The target is a CarD-like/TRCF RNAP-interacting domain-containing protein from unclassified Lachnospiraceae.

Target sequence: MFQKKDIIYSETIGVCVVDDIVKLADNKKDTYQYYLLRSVAERKKKAYIPVENHTVQLRRLMTLQEAVAVQKEPDYEKKDTLVKGEVQYVIENSKNGERLTENNKMIVQNS

Starting minibinder sequence: MKKRTKEEMLVILENIIKHALKDYPEDAELEINLTMLKSDGTKYKKEEFIVRKENIEDFLRIRHEKMKKALEALIDSNSIIVEVEIDKIN

A model of the two together, with the target as the first chain:
Amino acid sequence: MFQKKDIIYSETIGVCVVDDIVKLADNKKDTYQYYLLRSVAERKKKAYIPVENHTVQLRRLMTLQEAVAVQKEPDYEKKDTLVKGEVQYVIENSKNGERLTENNKMIVQNS
Amino acid sequence: MKKRTKEEMLVILENIIKHALKDYPEDAELEINLTMLKSDGTKYKKEEFIVRKENIEDFLRIRHEKMKKALEALIDSNSIIVEVEIDKIN
Repeated sequence: MFQKKDIIYSETIGVCVVDDIVKLADNKKDTYQYYLLRSVAERKKKAYIPVENHTVQLRRLMTLQEAVAVQKEPDYEKKDTLVKGEVQYVIENSKNGERLTENNKMIVQNS
Repeated sequence: MKKRTKEEMLVILENIIKHALKDYPEDAELEINLTMLKSDGTKYKKEEFIVRKENIEDFLRIRHEKMKKALEALIDSNSIIVEVEIDKIN
């Protein structure tokens, strides 16, 4: 289960922030929890998805090492636009990535 | 979620949209995408709507009326709404 302020990947909107977890009612007094996801690339884009039994795939971001490897794959240019956005996000922002062990070109300056 | 009635899904959709509208100005023009899960094979289907904020109540009423007609005709599509996306386009 993800928490508010987590940065995650959604198969429908790409890299997004868990902006809120909201309780929404139906007409029978039952309440359901929804993630409110906000696209990092398109800040006005919001997505509401159930916390439980969501069929839209949500996952944590790939690591920096994985992002670099994906960028080097043949036919990277033809890869899904949302996945390419994730790769670029991870490389540029290394906040949730791991340091490259010995390679200096993309080392996170901070921790 | 497949067990939820169509009426319950419409009320939830209405509440989602009302929650989302709090952040948009009165002159917003919105792109609303409903991601629907069909029973099989055609896993996701998106329905796109362009709606001005001022017309949102009519949008919701129309969706509600269409759902009622489907239920009365026993055309209970196995489609359920699994995601609602809202974006201001102006």

All structures and binding effects described here are computed predictions, not experimental measurements.

## Mutant 1

In the presence of Glu8→Ala + Val11→Ser, predicted binding appears enhanced. In the binder's first helix, Glu8 forms a salt bridge with target Lys28 but also sits near the negative target Asp26. Alanine removes both attraction and repulsion. Ser11 keeps valine's contacts and adds a hydrogen bond to the backbone of target Asn27. Either swap could be responsible, and both enter the running best.

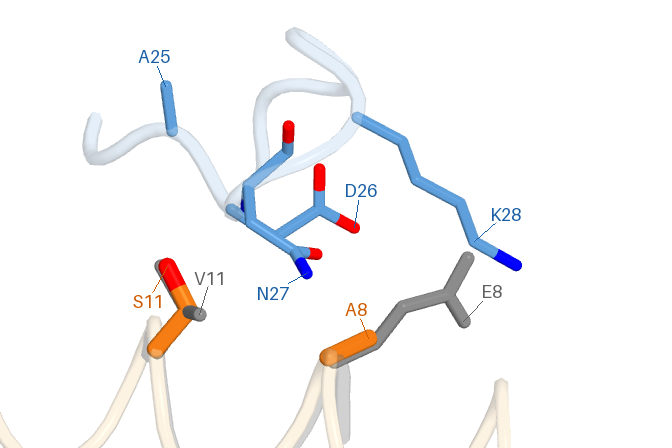
Glu8→Ala + Val11→Ser is shown beside target Asp26, Asn27 and Lys28, with old side chains gray, new ones orange and target residues blue. The close-ups each come from a single predicted structure, whose polar contacts are dashed; the text goes by what most predictions agree on, which may be fewer bonds.

## Mutant 2

The modelled grip of the His19→Val variant loosens. This first-helix histidine lies against target Val22 and Tyr48 and hydrogen-bonds to the tyrosine. Valine, shorter and nonpolar, only grazes that residue, which probably explains the loss. His19 stays.

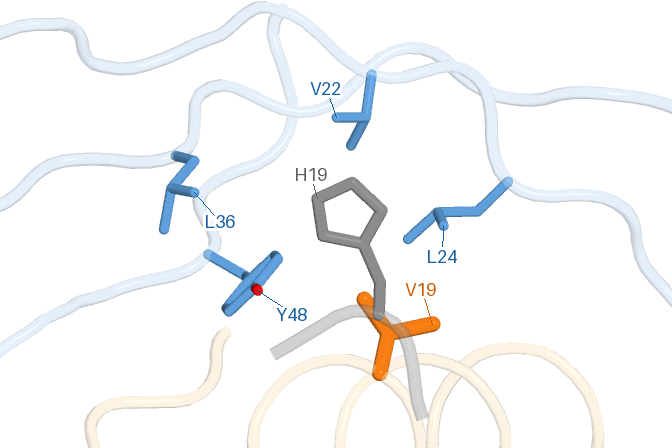
His19→Val is shown with target Val22 and Tyr48.

## Mutant 3

Modelling suggests that, with Arg4→Leu + Ser11→Val + Val84→Ile + Lys88→Glu, the binder roughly retains its affinity. Leu4 meets target Tyr32 and Glu88 pairs with target Lys44, but Val11 gives up the hydrogen bond to target Asn27. Gains and losses may cancel, and the running best stands.

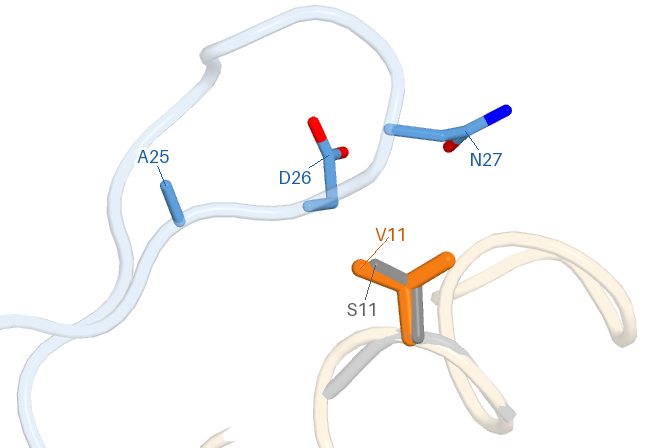
Ser11→Val is shown with target Asp26 and Asn27.

## Mutant 4

If I had to sum up the prediction for Ala8→Met + Tyr24→Phe in a word, it'd be worse. Methionine touches target Asp26, just as alanine does. In the loop after the helix, phenylalanine lacks the hydroxyl that bonds to the backbone of target Lys44. That is a plausible cause, though methionine's bulk could also matter. Neither swap is kept.

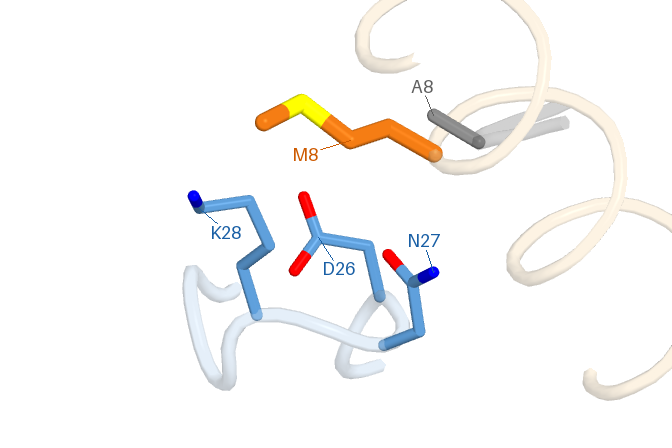
Ala8→Met is shown with target Asp26, Asn27 and Lys28.

## Mutant 5

The way I read the prediction, Glu7→Leu is a non-event for binding. Either side chain merely brushes target Asn27, so this helix position seems to contribute little. The running best keeps Glu7.

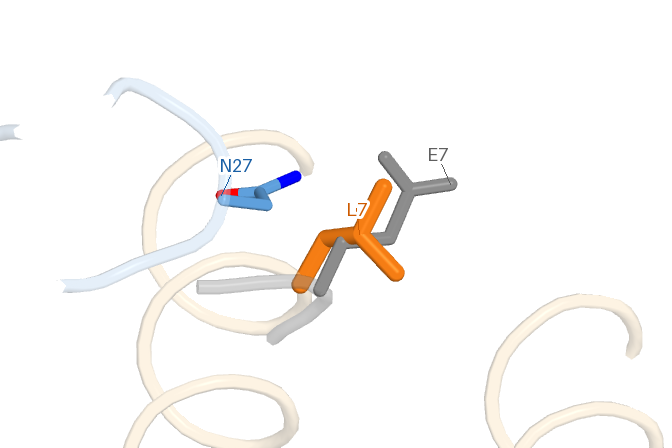
Glu7→Leu is shown beside target Asn27.

## Mutant 6

In the presence of Met1→Pro + Ile62→Glu + Val84→Ile + Lys88→Glu, computed binding appears essentially unaffected. Binder positions 1 and 62 have no lasting contact with the target, and Ile84 preserves the backbone pairing with target Tyr48. Glu88 gains a salt bridge to target Lys44 while binder Lys43 loses one to target Glu11, perhaps an even trade. Nothing carries forward.

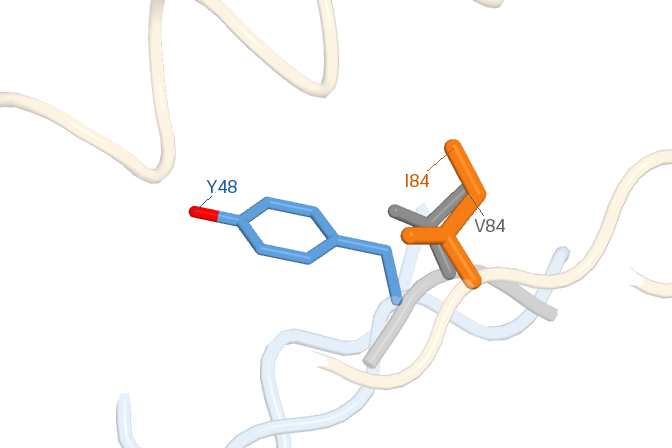
Val84→Ile is shown beside target Tyr48.

## Mutant 7

The predicted grip of the Ile86→Arg + Lys88→Arg variant loosens. Ile86, in the binder's third strand, pairs backbone to backbone with target Lys46, whereas Arg86 finds no stable partner. The binder shifts, and its Asp23 loses salt bridges to target Arg38 and Lys46. Extra positive charge may suit this basic patch poorly. Both swaps are dropped.

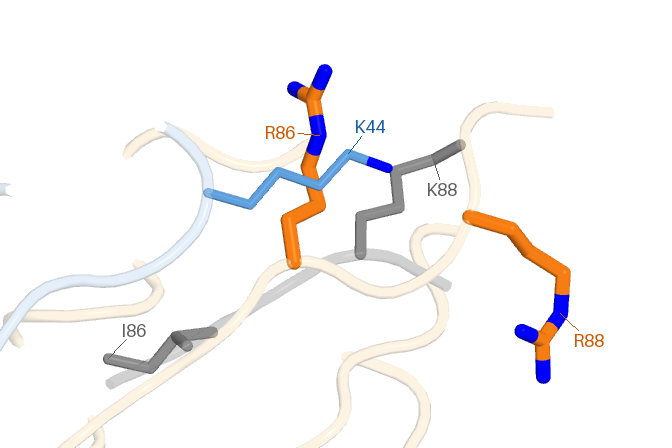
Ile86→Arg + Lys88→Arg is shown near target Lys44, with the old binder overlaid on the new pose.

## Mutant 8

Modelling suggests that, upon Glu83→Val, the binder gains affinity. This third-strand glutamate hydrogen-bonds to target Thr12 but lies among the nonpolar target residues Ala47, Ile49 and Val56. Valine instead rests against target Ile13 and Lys45, and the strand slides by two residues: binder Val82 and Val84 now pair with target Tyr48 and Lys46, respectively.

Binder Ile81 also reaches target Ile49, while binder Asp23 loses its salt bridges. A nonpolar, strand-favoring residue probably fits this surface well enough to repay that cost. Val83 joins the running best.

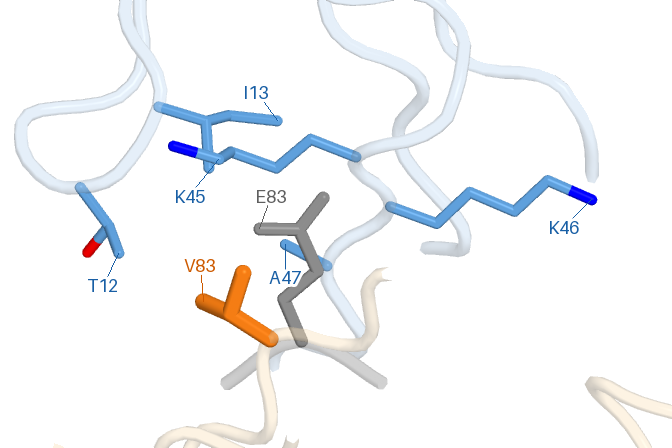
Glu83→Val is shown with target Thr12, Ile13 and Lys45, with the old binder overlaid on the new pose.

## Mutant 9

Summed up briefly, the prediction for Asp40→Ser + Val82→Thr + Val84→Glu + Glu85→Pro is far worse. Binder positions 82 and 84 lose their backbone bonds to target Tyr48 and Lys46, and the binder moves. Proline lacks an amide hydrogen and tends to disrupt strands, while both valines give way to more polar residues. Any of these could undo the pairing, and the set is discarded.

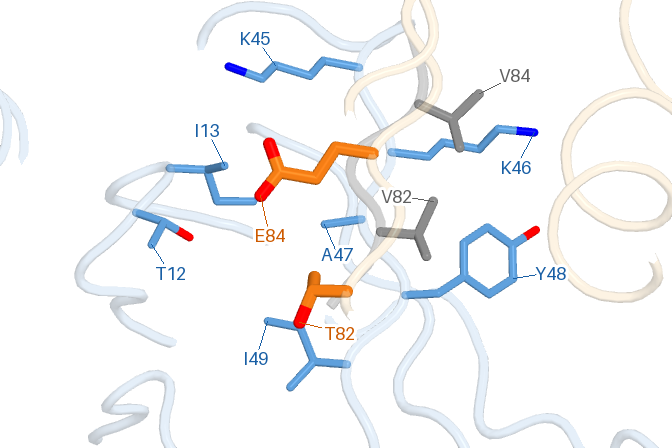
Val82→Thr + Val84→Glu is shown with target Lys46, Ala47 and Tyr48.

## Mutant 10

As I see it, Ser39→Pro + Val84→Ile makes little difference to predicted binding. Loop position 39 goes from glancing contacts to touching target His54 and bonding to the backbone of target Thr55. Ile84 adds packing against target Lys46. These extra contacts bring no clear benefit, so the running best stands.

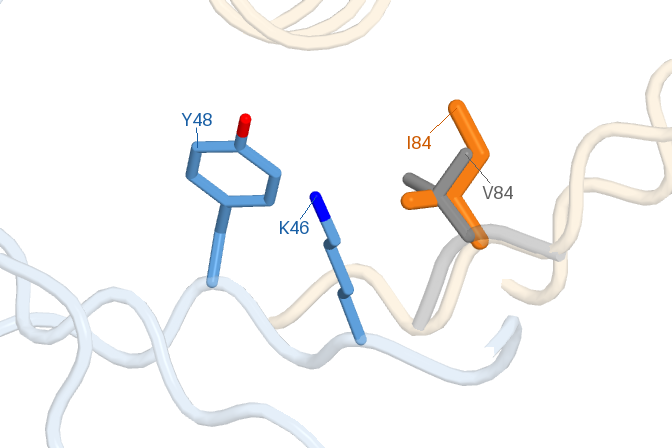
Val84→Ile is shown with target Lys46 and Tyr48.

## Mutant 11

In the presence of Met36→Leu + Ile80→Leu, modelled binding appears about the same. First-strand position 36 stays off the interface. Loop residue Leu80 gains a hydrogen bond to target Tyr34, but through its backbone, which need not require leucine. Neither swap is kept.

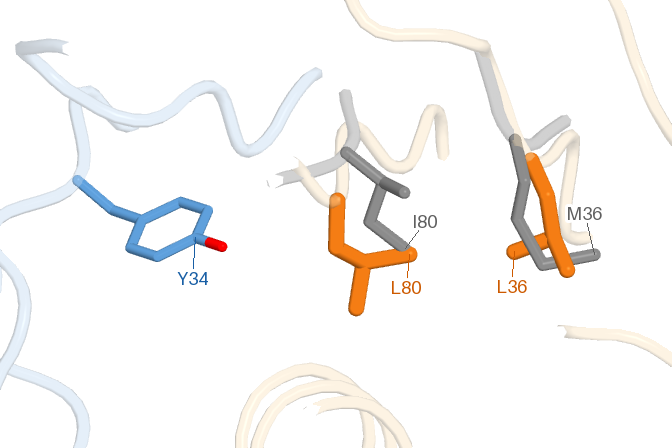
Met36→Leu + Ile80→Leu is shown with target Tyr34.

## Mutant 12

The predicted grip of the Met1→Gly + Arg4→Leu + Asp40→Asn + Val84→Ile variant tightens. Near the binder's N-terminus, Leu4 settles against target Tyr32, a ring that arginine only skims. Ile84 adds contact with target Lys46, while Gly1 and Asn40 remain peripheral. The backbone of binder Ala8 also gains a hydrogen bond to target Asn27.

Better nonpolar packing is a reasonable guess, but Leu4 and Ile84 both appear in earlier neutral mutants, so no single swap earns the credit. All four enter the running best.

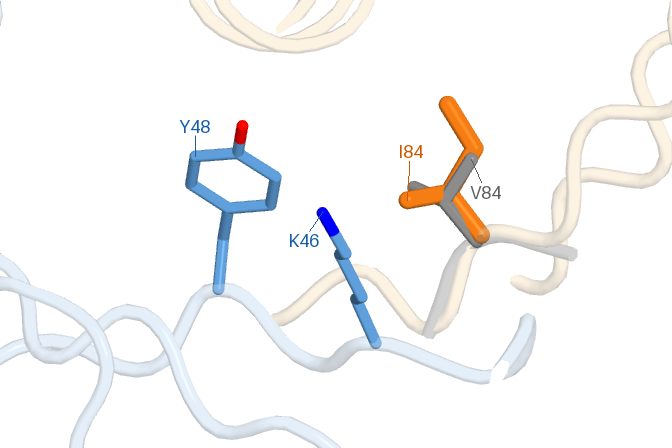
Val84→Ile is shown beside target Lys46 and Tyr48.

## Mutant 13

Modelling suggests that, with Glu7→Asn + Ile12→Leu + Ile80→Ala + Ile86→Leu, the binder loses a great deal of affinity. Helix position 12 trades target Asp26 for target Leu24, and binder Ala8 loses its bond to target Asn27. Contacts at the other swapped positions change little. These modest differences do not explain so large a drop. The running best stands.

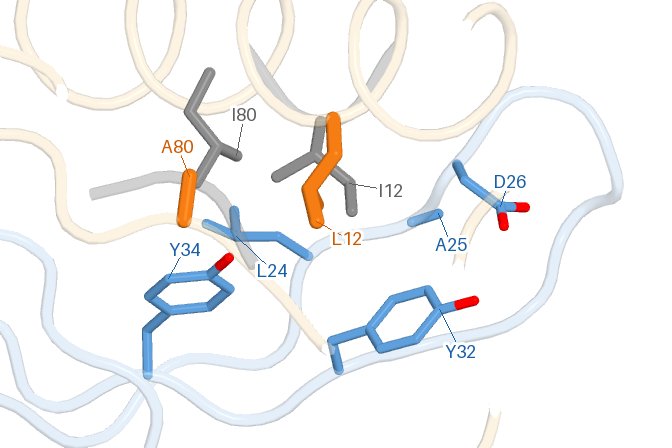
Ile12→Leu + Ile80→Ala is shown with target Leu24, Asp26, Tyr32 and Tyr34.

## Mutant 14

In a word, the prediction for Ala8→Tyr + Ser11→Asn + Asn15→Gln + Val83→Asp is worse. Bulky Tyr8 reaches target Tyr32, possibly displacing binder Leu4 and Ile12, which both lose that ring. Asn11 lacks serine's bond to target Asn27, though Gln15 keeps the bond to target Ala25. Asp83 puts a charge where valine rests on target Ile13, and that contact fades. With several possible culprits, the whole set is dropped.

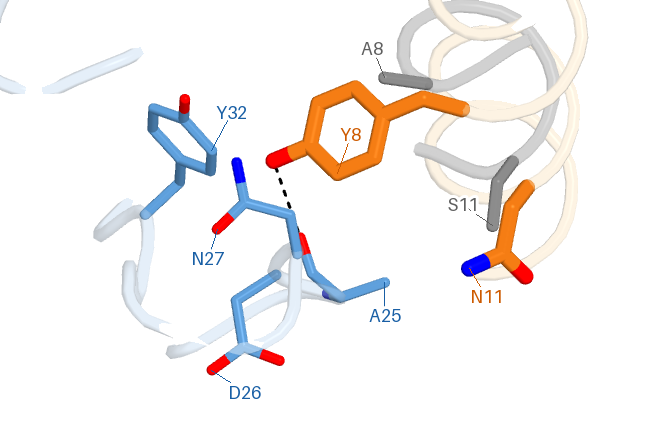
Ala8→Tyr + Ser11→Asn is shown with target Ala25, Asp26, Asn27 and Tyr32.

## Mutant 15

The way I see it, Lys2→Leu + Ile16→Phe + His19→Ala + Glu85→Met is a large loss for predicted binding. This mutant cannot be placed reliably on the target, so its contacts are unknown. In the running best, Ile16 and His19 together cover target Val22, Leu24 and Tyr48. Phenylalanine may crowd that patch while alanine leaves a gap. Nothing carries forward.

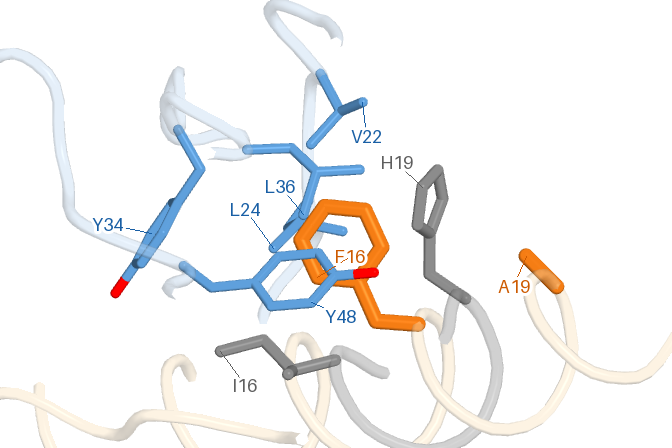
Ile16→Phe + His19→Ala is overlaid on the earlier design's pose, near target Val22, Leu24 and Tyr48.

## Mutant 16

In the presence of Ala8→Ser + Ser39→Pro, computed binding appears largely unaffected. Ser8 adds a hydrogen bond to target Asp26, while Pro39 keeps the backbone bond to target Thr55 but loses contact with target His54. Surface hydrogen bonds compete with water, which may limit their value. Neither swap is kept.

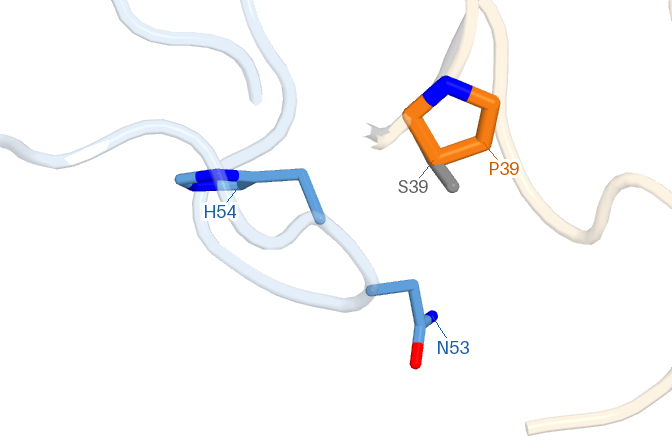
Ser39→Pro is shown with target Asn53 and His54.

## Mutant 17

Modelling suggests that, upon Ile84→Tyr, the binder roughly retains its affinity. Tyrosine extends to target Leu36 and preserves both the backbone bond to target Lys46 and the contact with target Tyr48. Strand pairing may matter more here than side-chain size. Ile84 stays.

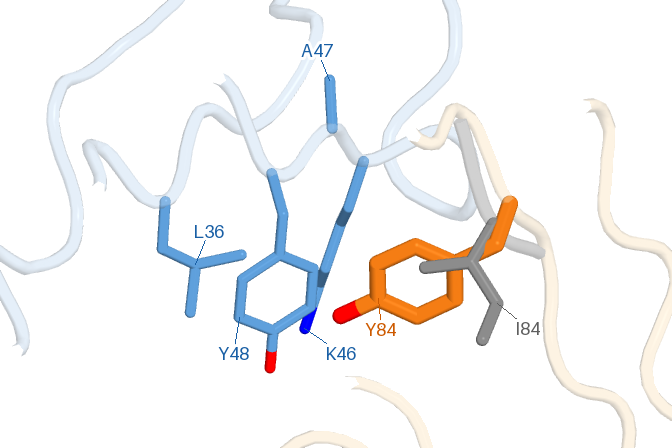
Ile84→Tyr is shown with target Leu36, Lys46 and Tyr48.

## The final design

The overall best is mutant 12, which has a confidently modelled interface and is predicted to bind far better than the starting design. It carries Met1→Gly + Arg4→Leu + Glu8→Ala + Val11→Ser + Asp40→Asn + Glu83→Val + Val84→Ile.

Final sequence: GKKLTKEAMLSILENIIKHALKDYPEDAELEINLTMLKSNGTKYKKEEFIVRKENIEDFLRIRHEKMKKALEALIDSNSIIVVIEIDKIN

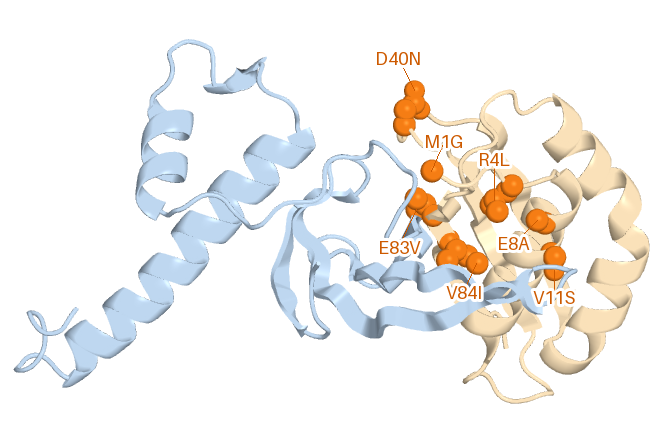
The whole final complex is shown with the target pale blue, the binder pale orange and side chains that differ from the start as orange spheres.

## What this target wants

The predictions favor a binder that meets target Tyr48 with both a strand and a helix. On the strand, binder positions 82 and 84 pair with the backbone of target Tyr48 and Lys46, within a nonpolar stretch from 81 to 84. Valine at 83 is the only improvement traced to a single swap, while 84 tolerates valine, isoleucine or tyrosine.

On the helix, the favored pattern is small residues at 8 and 11 beside target Asp26 and Asn27, isoleucines at 12 and 16 against the target's tyrosines, and histidine at 19 to both touch and hydrogen-bond to target Tyr48. Binder Leu4 extends the nonpolar contact to target Tyr32.

The predictions argue against shortening His19 to a small nonpolar residue. With less certainty, because the swaps come in groups, they also disfavor bulk at binder positions 8 and 16, charge at 83, 84 or 86, and proline within the pairing strand.